Q: One residue stands out on this target: an asparagine, polar in a mostly greasy binding site, which an aspartate of the binder holds. The target is the SGNH hydrolase-type esterase domain-containing protein from Mytilus, and the binder is a nanobody. What changes would improve the binder? Residues are numbered straight along each chain shown.
Target: MEKSLYGKNLHVTLLGHSLIRRLNRFMNSCDGFDNLRLLKSNFLINCRAQGGLTVARLAQQKQLCTFRYHPHIIVLQIGGNDAASRRTNASQIAQDIFAFPMYILYDLSVNHVIIEQLLYRSESVTYGGYNDKVIQIKTPLPEKIKEHDENAISFLAQP
Starting nanobody: QVQLVEYGGGSVQAGGYLRLSCVASGSVSSIFYEGWYRQAPGKERELVASILFGVLPDYADSVKGRFTISRDNAKNTVYLQMNSLKPEDTAVYYCAAANLEDPDKLYWGQGTQVTVSS

Modelled complex:
């Protein structure tokens, strides 16, 4: 990651739903968690979050992708609410999660997109089989990303 | 619960190199922050390097250009490559991590000794 595009710190926007909103709350209220513990001389962290956000709604809501200070890096945390619908197809969700970063990179001219992994949910808050669907969504993403420039997009794979 | 174990400490002469490893286990799927800290005798623990989302590294000024943090996502392992070591790098090095379930809490390893002799 080059931090010197303008001789200044890199701007990072975390874009997503409830997990990003929770991180933002901790950043604003917990001692020692400011800027996600990164030095502000190197990175400035900003959060954009909307509860219930799906890939489709993110693509439709221009205001979530309108920035006062243009981000060098976007960390994208999305797909969990898409998977929470019983009627959605895991393969299509995976394709959408991959396709939206292309819009970010090429239409919005962001330098790098990091795709955050989907997390499991308790069956007490979702339907049975949700976590199997999450696995189906996650499985093809590393291969799709290997076909792209590693300096432009990356996937945070976790076992 | 996240368990962290450091490997790779030892003794080297000034100008030498070492590579530290930190292997994470337990609830690792939501780890978003890993860091290396160090503590010399009689001093406070200080941040050396961190990596956010496995790809955004950050360094203390005292180690920039000499140390490199990296992550092997498949192995849940974070590395610290330490080059051009100086006697003032002598310390116990600790791995730390945070996950999205408890983002304000750091999990810590037990530490590994690094000794740099002149």
């Amino acid at each position: 990651m080059e931090k010197s595009l303008y001789g200044k710190n890199l701007h990072v926007t975390l874009l997503g739903h409830s997990l990003i909103r929770r991180l933002n709350r901790f950043m604003n209220s917990c001692d020692g968690f400011d800027n996600l513990r990164l030095l502000k001389s190197n990175f400035l962290i900003n959060c954009r979050a909307q509860g219930g956000l799906t890939v489709a709604r993110l693509a439709q809501q221009k205001q979530l992708c309108t920035f006062r200070y243009h981000p060098h890096i976007i960390v994208l945390q999305i797909g969990g609410n898409d998977a929470a619908s019983r009627r959605t197809n895991a393969s299509q969700i995976a394709q959408d999660i991959f396709a939206f970063p292309m819009y970010i990179l090429y239409d919005l001219s962001v330098n790098h997109v990091i795709i955050e992994q989907l997390l499991y949910r308790s069956e007490s808050v979702t339907y049975g089989g949700y976590n199997d669907k999450v696995i189906q969504i996650k499985t093809p993403l590393p291969e799709k990303i290997k076909e792209h420039d590693e300096n432009a997009i990356s996937f945070l794979a976790q076992p | 619960q996240v368990q962290l174990v450091e490997y790779g400490g030892g003794s080297v002469q000034a100008g030498g190199y070492l590579r530290l490893s930190c292997v994470a286990s337990g609830s690792v799927s939501s780890i978003f922050y890993e860091g290396w800290y160090r503590q010399a005798p009689g001093k406070e623990r200080e941040l050396v390097a961190s990596i956010l989302f496995g790809v955004l590294p950050d360094y203390a000024d005292s180690v920039k250009g000499r140390f490199t943090i990296s992550r092997d996502n498949a192995k849940n392992t974070v590395y610290l490559q330490m080059n051009s070591l100086k006697p003032e790098d002598t310390a116990v090095y600790y791995c730390a991590a945070a996950n999205l379930e408890d983002p304000d809490k750091l999990y810590w390893g037990q530490g590994t000794q690094v000794t740099v002799s002149s």

A: That asparagine is target N42, and nanobody D58 hydrogen-bonds to it and to the backbone of target L39. Around this pair, L52, F53, V55 and L56 in CDR2 cover a hydrophobic surface, while CDR1 and CDR3 reach target F33 and the arginines R22 and R37. All structures and effects here are computed from modelled interfaces, not measured by experiment.

Q: Take a first candidate with two mutations, Y to F at position 33 in CDR1 and P to L at position 103 in CDR3. How does it compare?

A: It is expected to leave affinity about unchanged, so the starting design remains the incumbent. Y33 lies against target R37; F33 keeps that contact and adds target F33. P103 touches L23, F26 and F33, and L103 trades F33 for R22. Probably little changes because both new side chains are still nonpolar enough for this surface.

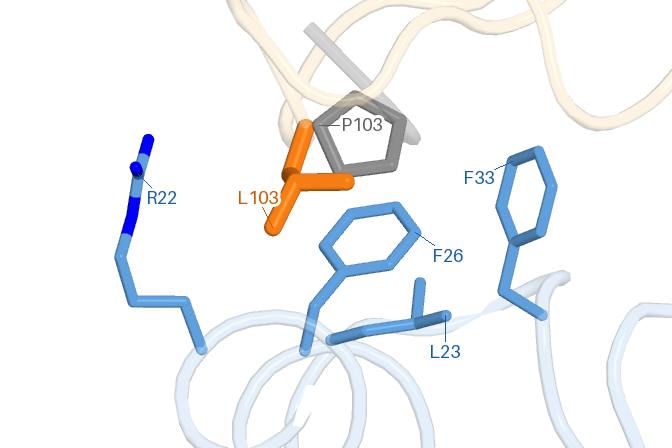
P to L at position 103, near target R22, L23, F26 and F33, with the old side chain gray, the new one orange and the target blue. Here and below, any dashes link polar atoms that lie close in one sampled model; some don't hold up in repeat predictions, and the text doesn't count them.

Q: What about F to P at position 32 in CDR1, with G to R at position 54 in CDR2?

A: This candidate is less likely to bind, by the model, and the incumbent stays. F32 rests on target L23 and F33, while G54 only grazes L156. Neither new residue is placed reliably, so no replacement contacts can be read. Losing an aromatic ring from a greasy contact may contribute, but the pair can't be separated.

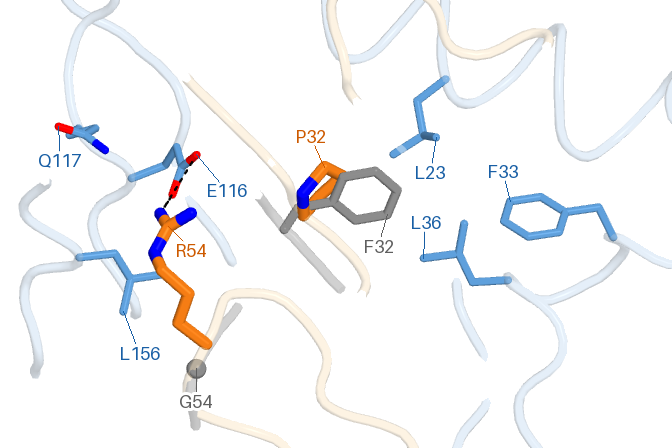
F to P at position 32 and G to R at position 54, with target L23, F33, L36, E116, Q117 and L156.

Q: And L to I at position 52 in CDR2, together with P to E at position 103?

A: No real change in affinity is expected, and the incumbent is kept. I52 holds the same neighbours as L52, target L36 and L38. E103 gives up P103's contacts with L23, F26 and F33 but forms a salt bridge with R25. That opposite-charge pairing plausibly offsets the lost hydrophobic contact.

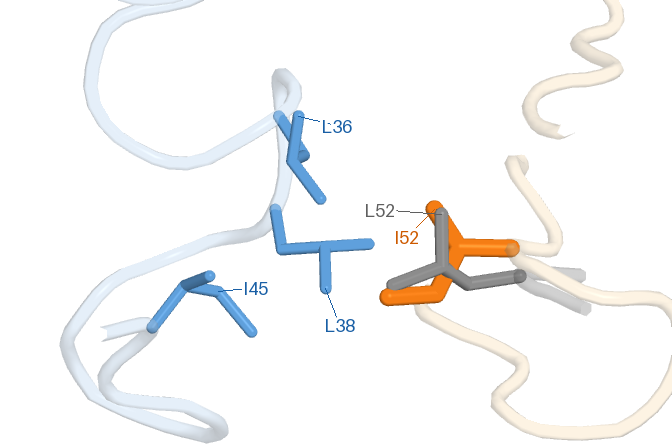
L to I at position 52, beside target L36, L38 and I45.

Q: Next come two CDR3 mutations, E to V at position 101 and K to H at position 105. Do they help?

A: The candidate is more likely to bind, by the model, and becomes the incumbent. E101 hardly meets target R22, whereas V101 hydrogen-bonds to it through its backbone. K105 has no steady contact, and H105 only brushes R37. Elsewhere, N76 loses P159. The new bond may help, but these contacts don't fully explain the gain or divide it between the mutations.

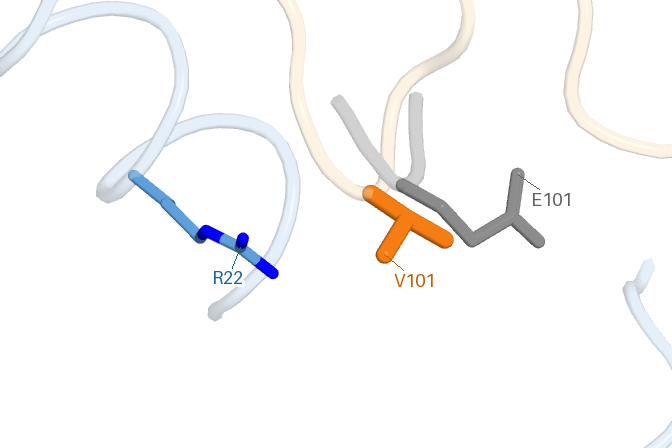
E to V at position 101, near target R22.

Q: Starting from that design, what do S to N at position 30 and Y to S at position 33 do, both in CDR1?

A: Affinity is predicted to stay level, so neither is carried forward. N30 keeps S30's contact with target L119. S33 loses Y33's hold on R37 and only skims L36. Nearby, L106 moves from R37 to N35, and N73 gains a hydrogen bond to the backbone of F155. Such gains may balance the smaller side chain at 33.

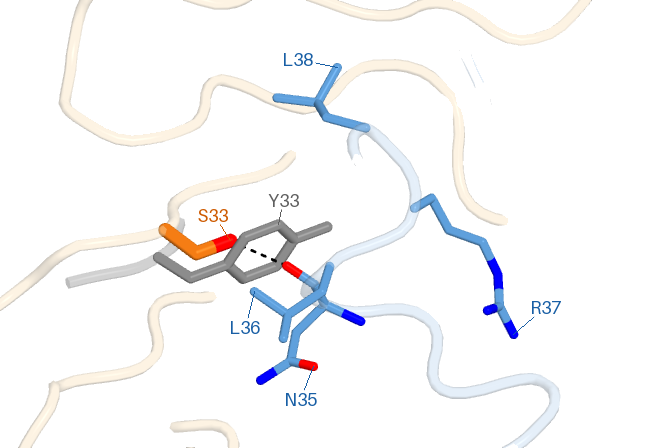
Y to S at position 33, with target N35, L36, R37 and L38.

Q: Suppose L to I at position 52 is paired with V to N at position 101 instead?

A: That pair is expected to reduce affinity, and the incumbent stands. L52 covers target L36 and L38, and V101 bonds to R22 through its backbone; neither replacement has a dependable position. I52 kept its contacts in an earlier candidate, so it may not be the whole problem. The contacts don't settle which mutation is responsible.

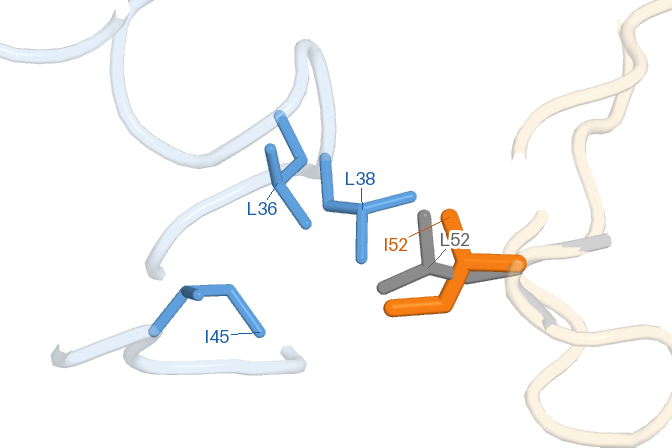
L to I at position 52, with target L36, L38 and I45.

Q: How about S to L at position 30 and P to D at position 103?

A: The model favors this candidate as more likely to bind, and it takes over as the incumbent. L30 still meets target L119, with a larger nonpolar side chain that may suit it better. D103 gives up L23, F33 and a backbone hydrogen bond to R37, keeping only a light touch on F26. The whole pose shifts: F32 gains F26, Y33 gains target F33 and Y37 hydrogen-bonds to R37, while V101 loses its bond to R22. The benefit can't be assigned to one mutation.

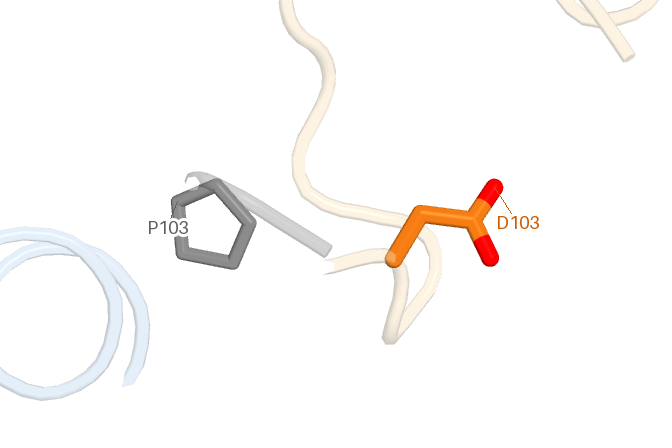
P to D at position 103, with the old binder laid onto the new pose and no target residue close enough to be drawn.

Q: From there, L to V at position 30 and L to Y at position 56 in CDR2?

A: A large drop in affinity is expected, so the incumbent is unchanged. L30 lies on target L119 and L56 on F43, and the model settles neither new side chain. Tyrosine's bulk and polar hydroxyl may fit poorly beside F43, though V30 could share the blame.

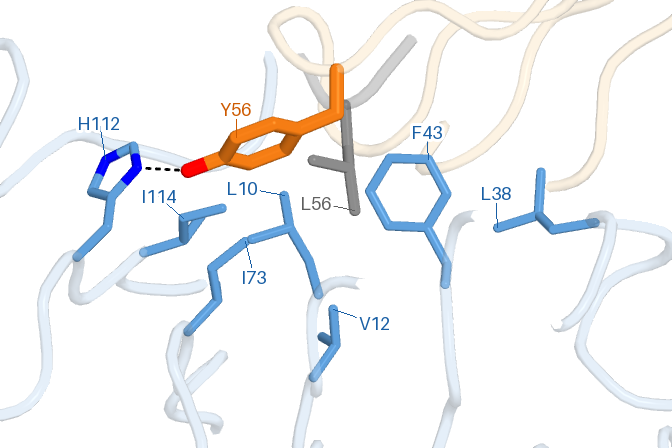
L to Y at position 56, with target L10, V12, L38, F43, I73, H112 and I114.

Q: What if V becomes W at position 55 in CDR2, and N becomes H at position 99 in CDR3?

A: By the model, this one is far less likely to bind, and the incumbent holds. V55 sits against target I114, while N99 has only marginal contact with F26. The new residues lack a trustworthy placement. Tryptophan is much larger than valine, so crowding is a plausible cause, but H99 isn't cleared.

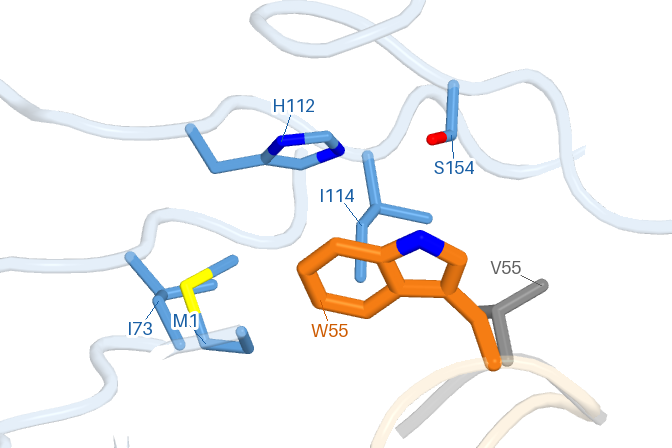
V to W at position 55, near target M1, I73, H112, I114 and S154.

Q: Then Y to F at position 59 in CDR2 and V to D at position 101?

A: These mutations together are expected to enhance affinity, and the candidate is the new incumbent. Y59 only grazes target L39 and N42; F59 hydrogen-bonds to N42 through its backbone. V101 has no steady contact, and D101 comes lightly against R22, where its negative charge should be welcome. Either change could be contributing.

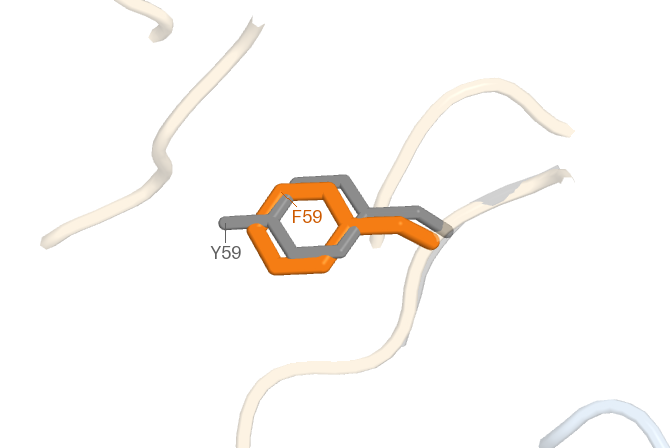
Y to F at position 59, with no target residue close enough to be drawn.

Q: Can CDR2 take isoleucine at two neighbouring positions, P to I at 57 and D to I at 58?

A: Affinity is expected to fall sharply, and the incumbent stays. P57 has slight contact with target M1 and F43. D58 touches L38, L39 and F43 and hydrogen-bonds to N42 and the backbone of L39. Isoleucine's side chain can't form those bonds, a likely part of the loss, although I57 changes too and neither is confidently placed.

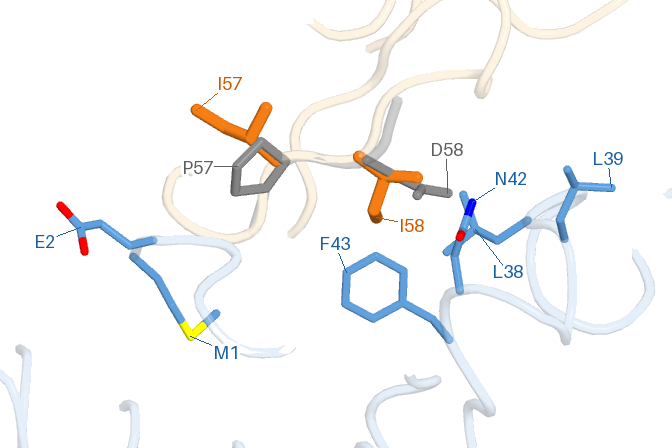
P to I at position 57 and D to I at position 58, with target M1, E2, L38, L39, N42 and F43.

Q: Does more aromatic bulk help, with Y to W at position 33 and L to Y at position 52?

A: The candidate is much less likely to bind, by the model, so the incumbent remains. Y33 touches target F33 and R37, and L52 covers L36 and L38; the replacements have no clear position. Both are larger, which may strain the fit, but the pair leaves their shares unknown.

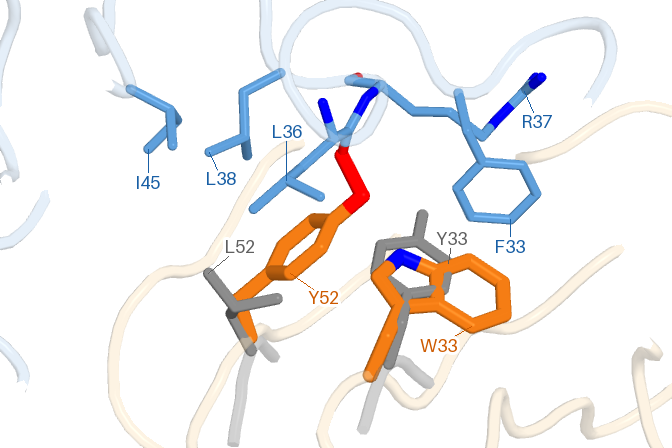
Y to W at position 33 and L to Y at position 52, with target F33, L36, R37, L38 and I45.

Q: And Y to H at position 33 with L to Y at position 106 in CDR3?

A: Affinity is predicted to hold steady, and the incumbent is retained. H33 keeps target F33 and R37 and adds a side-chain hydrogen bond to the backbone of L36. Y106 keeps L106's contacts with the same F33 and R37. F53 loses L14 while N73 gains Q158, so the preserved contacts probably explain the even result.

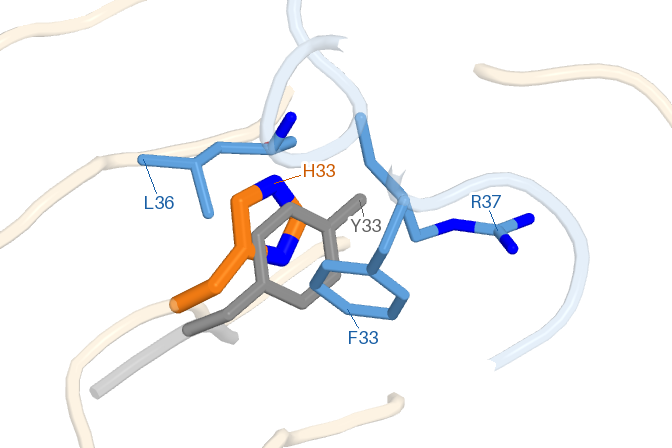
Y to H at position 33, with target F33, L36 and R37.

Q: Consider L to Y at position 56 alongside F to T at position 59.

A: This is expected to reduce affinity greatly; the incumbent is untouched. L56's contact with target F43 and F59's backbone bond to N42 can no longer be read with confidence. Y56 has now appeared in two strongly unfavorable candidates, so a polar, bulkier group there is suspect, though each time it had a partner.

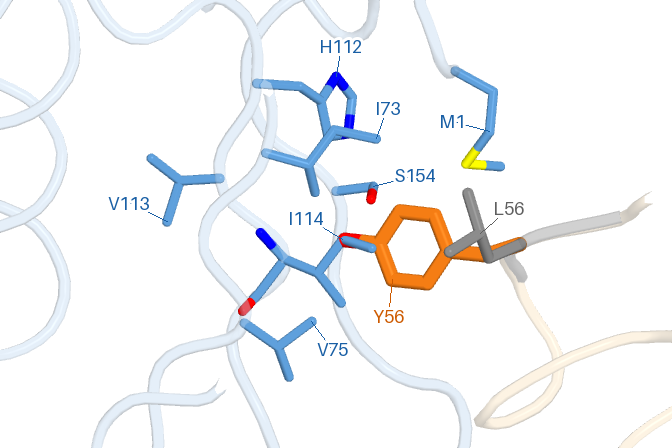
L to Y at position 56, laid onto the earlier design's pose, with target M1, I73, V75, H112, V113, I114 and S154.

Q: What of D to I at position 58 with L to F at position 106?

A: Binding is again far less likely, by the model, and the incumbent stays. I58 cannot replace D58's side-chain hydrogen bonds to target N42 and the L39 backbone, which probably matters. L106 meets F33 and R37, but F106 has no reliable placement, so its effect stays open.

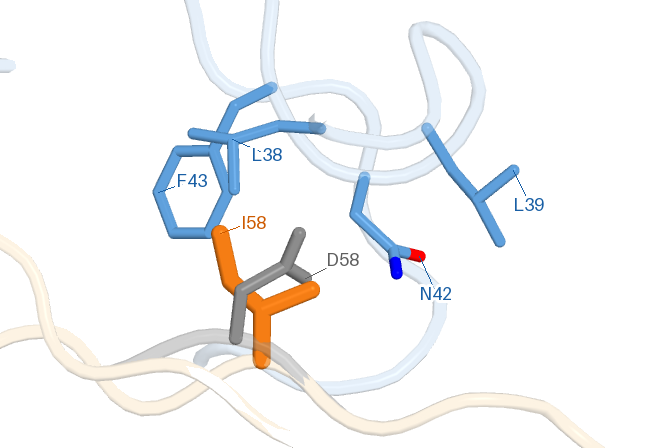
D to I at position 58, with target L38, L39, N42 and F43.

Q: Would S to Y at position 29 in CDR1 and F to W at position 53 in CDR2 do more?

A: Little difference in affinity is expected, so the incumbent is kept. Y29 makes only light contact with target Q117, L119 and P159, where S29 grazes Q158. W53 keeps L14, L23, V75 and L156 and adds E116, including a hydrogen bond. Those extra contacts bring no predicted gain, and the model doesn't show why.

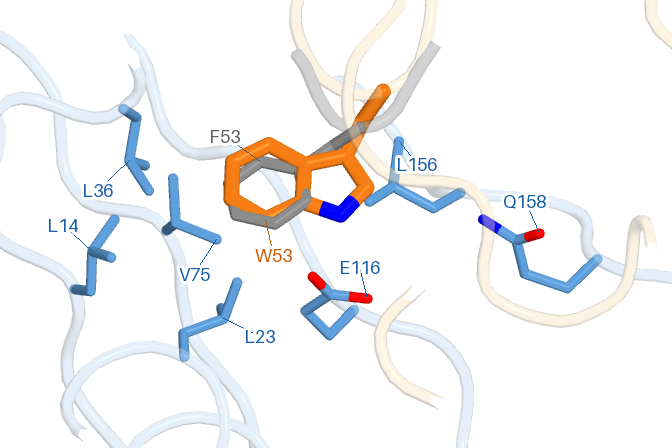
F to W at position 53, with target L14, L23, L36, V75, E116, L156 and Q158.

Q: Finally, S to K at position 29 and P to V at position 57?

A: The pair is expected to enhance affinity and becomes the incumbent. K29 has no steady contact. V57, by contrast, touches target S4 and Y6 and forms a backbone-to-backbone hydrogen bond with L5, where P57 only skimmed M1 and F43. The pose shifts as well: L30 gains L19 and Q158, and V55 gains a backbone bond with L5, while F59 loses its bond to N42. The new contacts make V57 a plausible contributor, but K29 isn't ruled out.

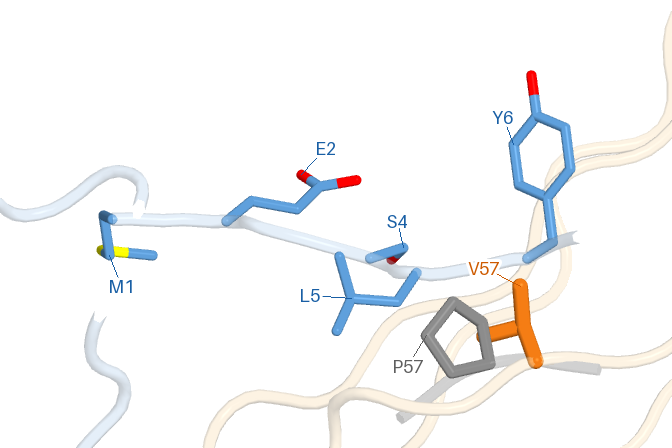
P to V at position 57, with target M1, E2, S4, L5 and Y6.

Q: Which design is best overall, and what does it look like?

A: The last incumbent is best, and it is far more likely to bind than the starting design, by the model. It carries K29, L30, V57, F59, D101, D103 and H105. Confidence in its modelled interface is moderate, and whether it really binds is unknown.
Final nanobody: QVQLVEYGGGSVQAGGYLRLSCVASGSVKLIFYEGWYRQAPGKERELVASILFGVLVDFADSVKGRFTISRDNAKNTVYLQMNSLKPEDTAVYYCAAANLDDDDHLYWGQGTQVTVSS

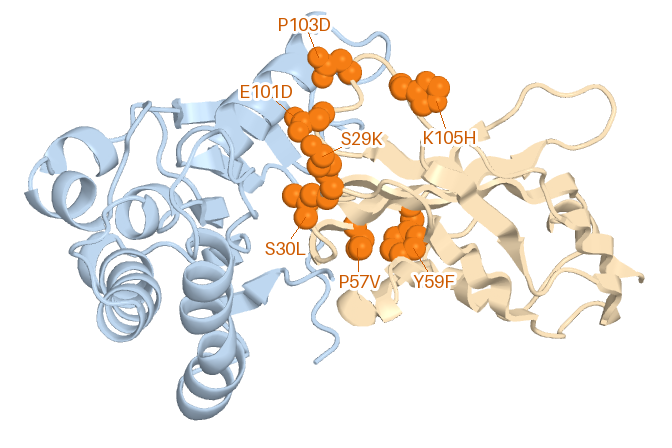
The whole final complex, with the target pale blue, the binder pale orange and the side chains that differ from the start as orange spheres.

Q: So what does this target want from a binder?

A: The predictions favor a hydrophobic CDR2 with one polar anchor. Keep D58 for target N42 and the L39 backbone: both candidates with I58 fare far worse, though each has a second mutation. Keep leucine at 56 against F43 and its neighbours, and avoid tyrosine there. Leucine is the safer choice at 52, since isoleucine gives mixed results and tyrosine appears in a poor pair. Position 53 accepts F or W, V55 is best left small, and V57 looks useful beside S4, L5 and Y6.

In CDR1, a nonpolar L30 suits L19 and L156, and an aromatic F32 suits L23, F26 and F33. Position 33 is forgiving: F, S and H all leave affinity about level, while W appears only in a poor pair.

In CDR3, acidic side chains suit the target's arginines. In the final model D101 forms salt bridges with R22 and R25, and D103 with R25. Neither aspartate was tested alone, so their separate value remains an inference.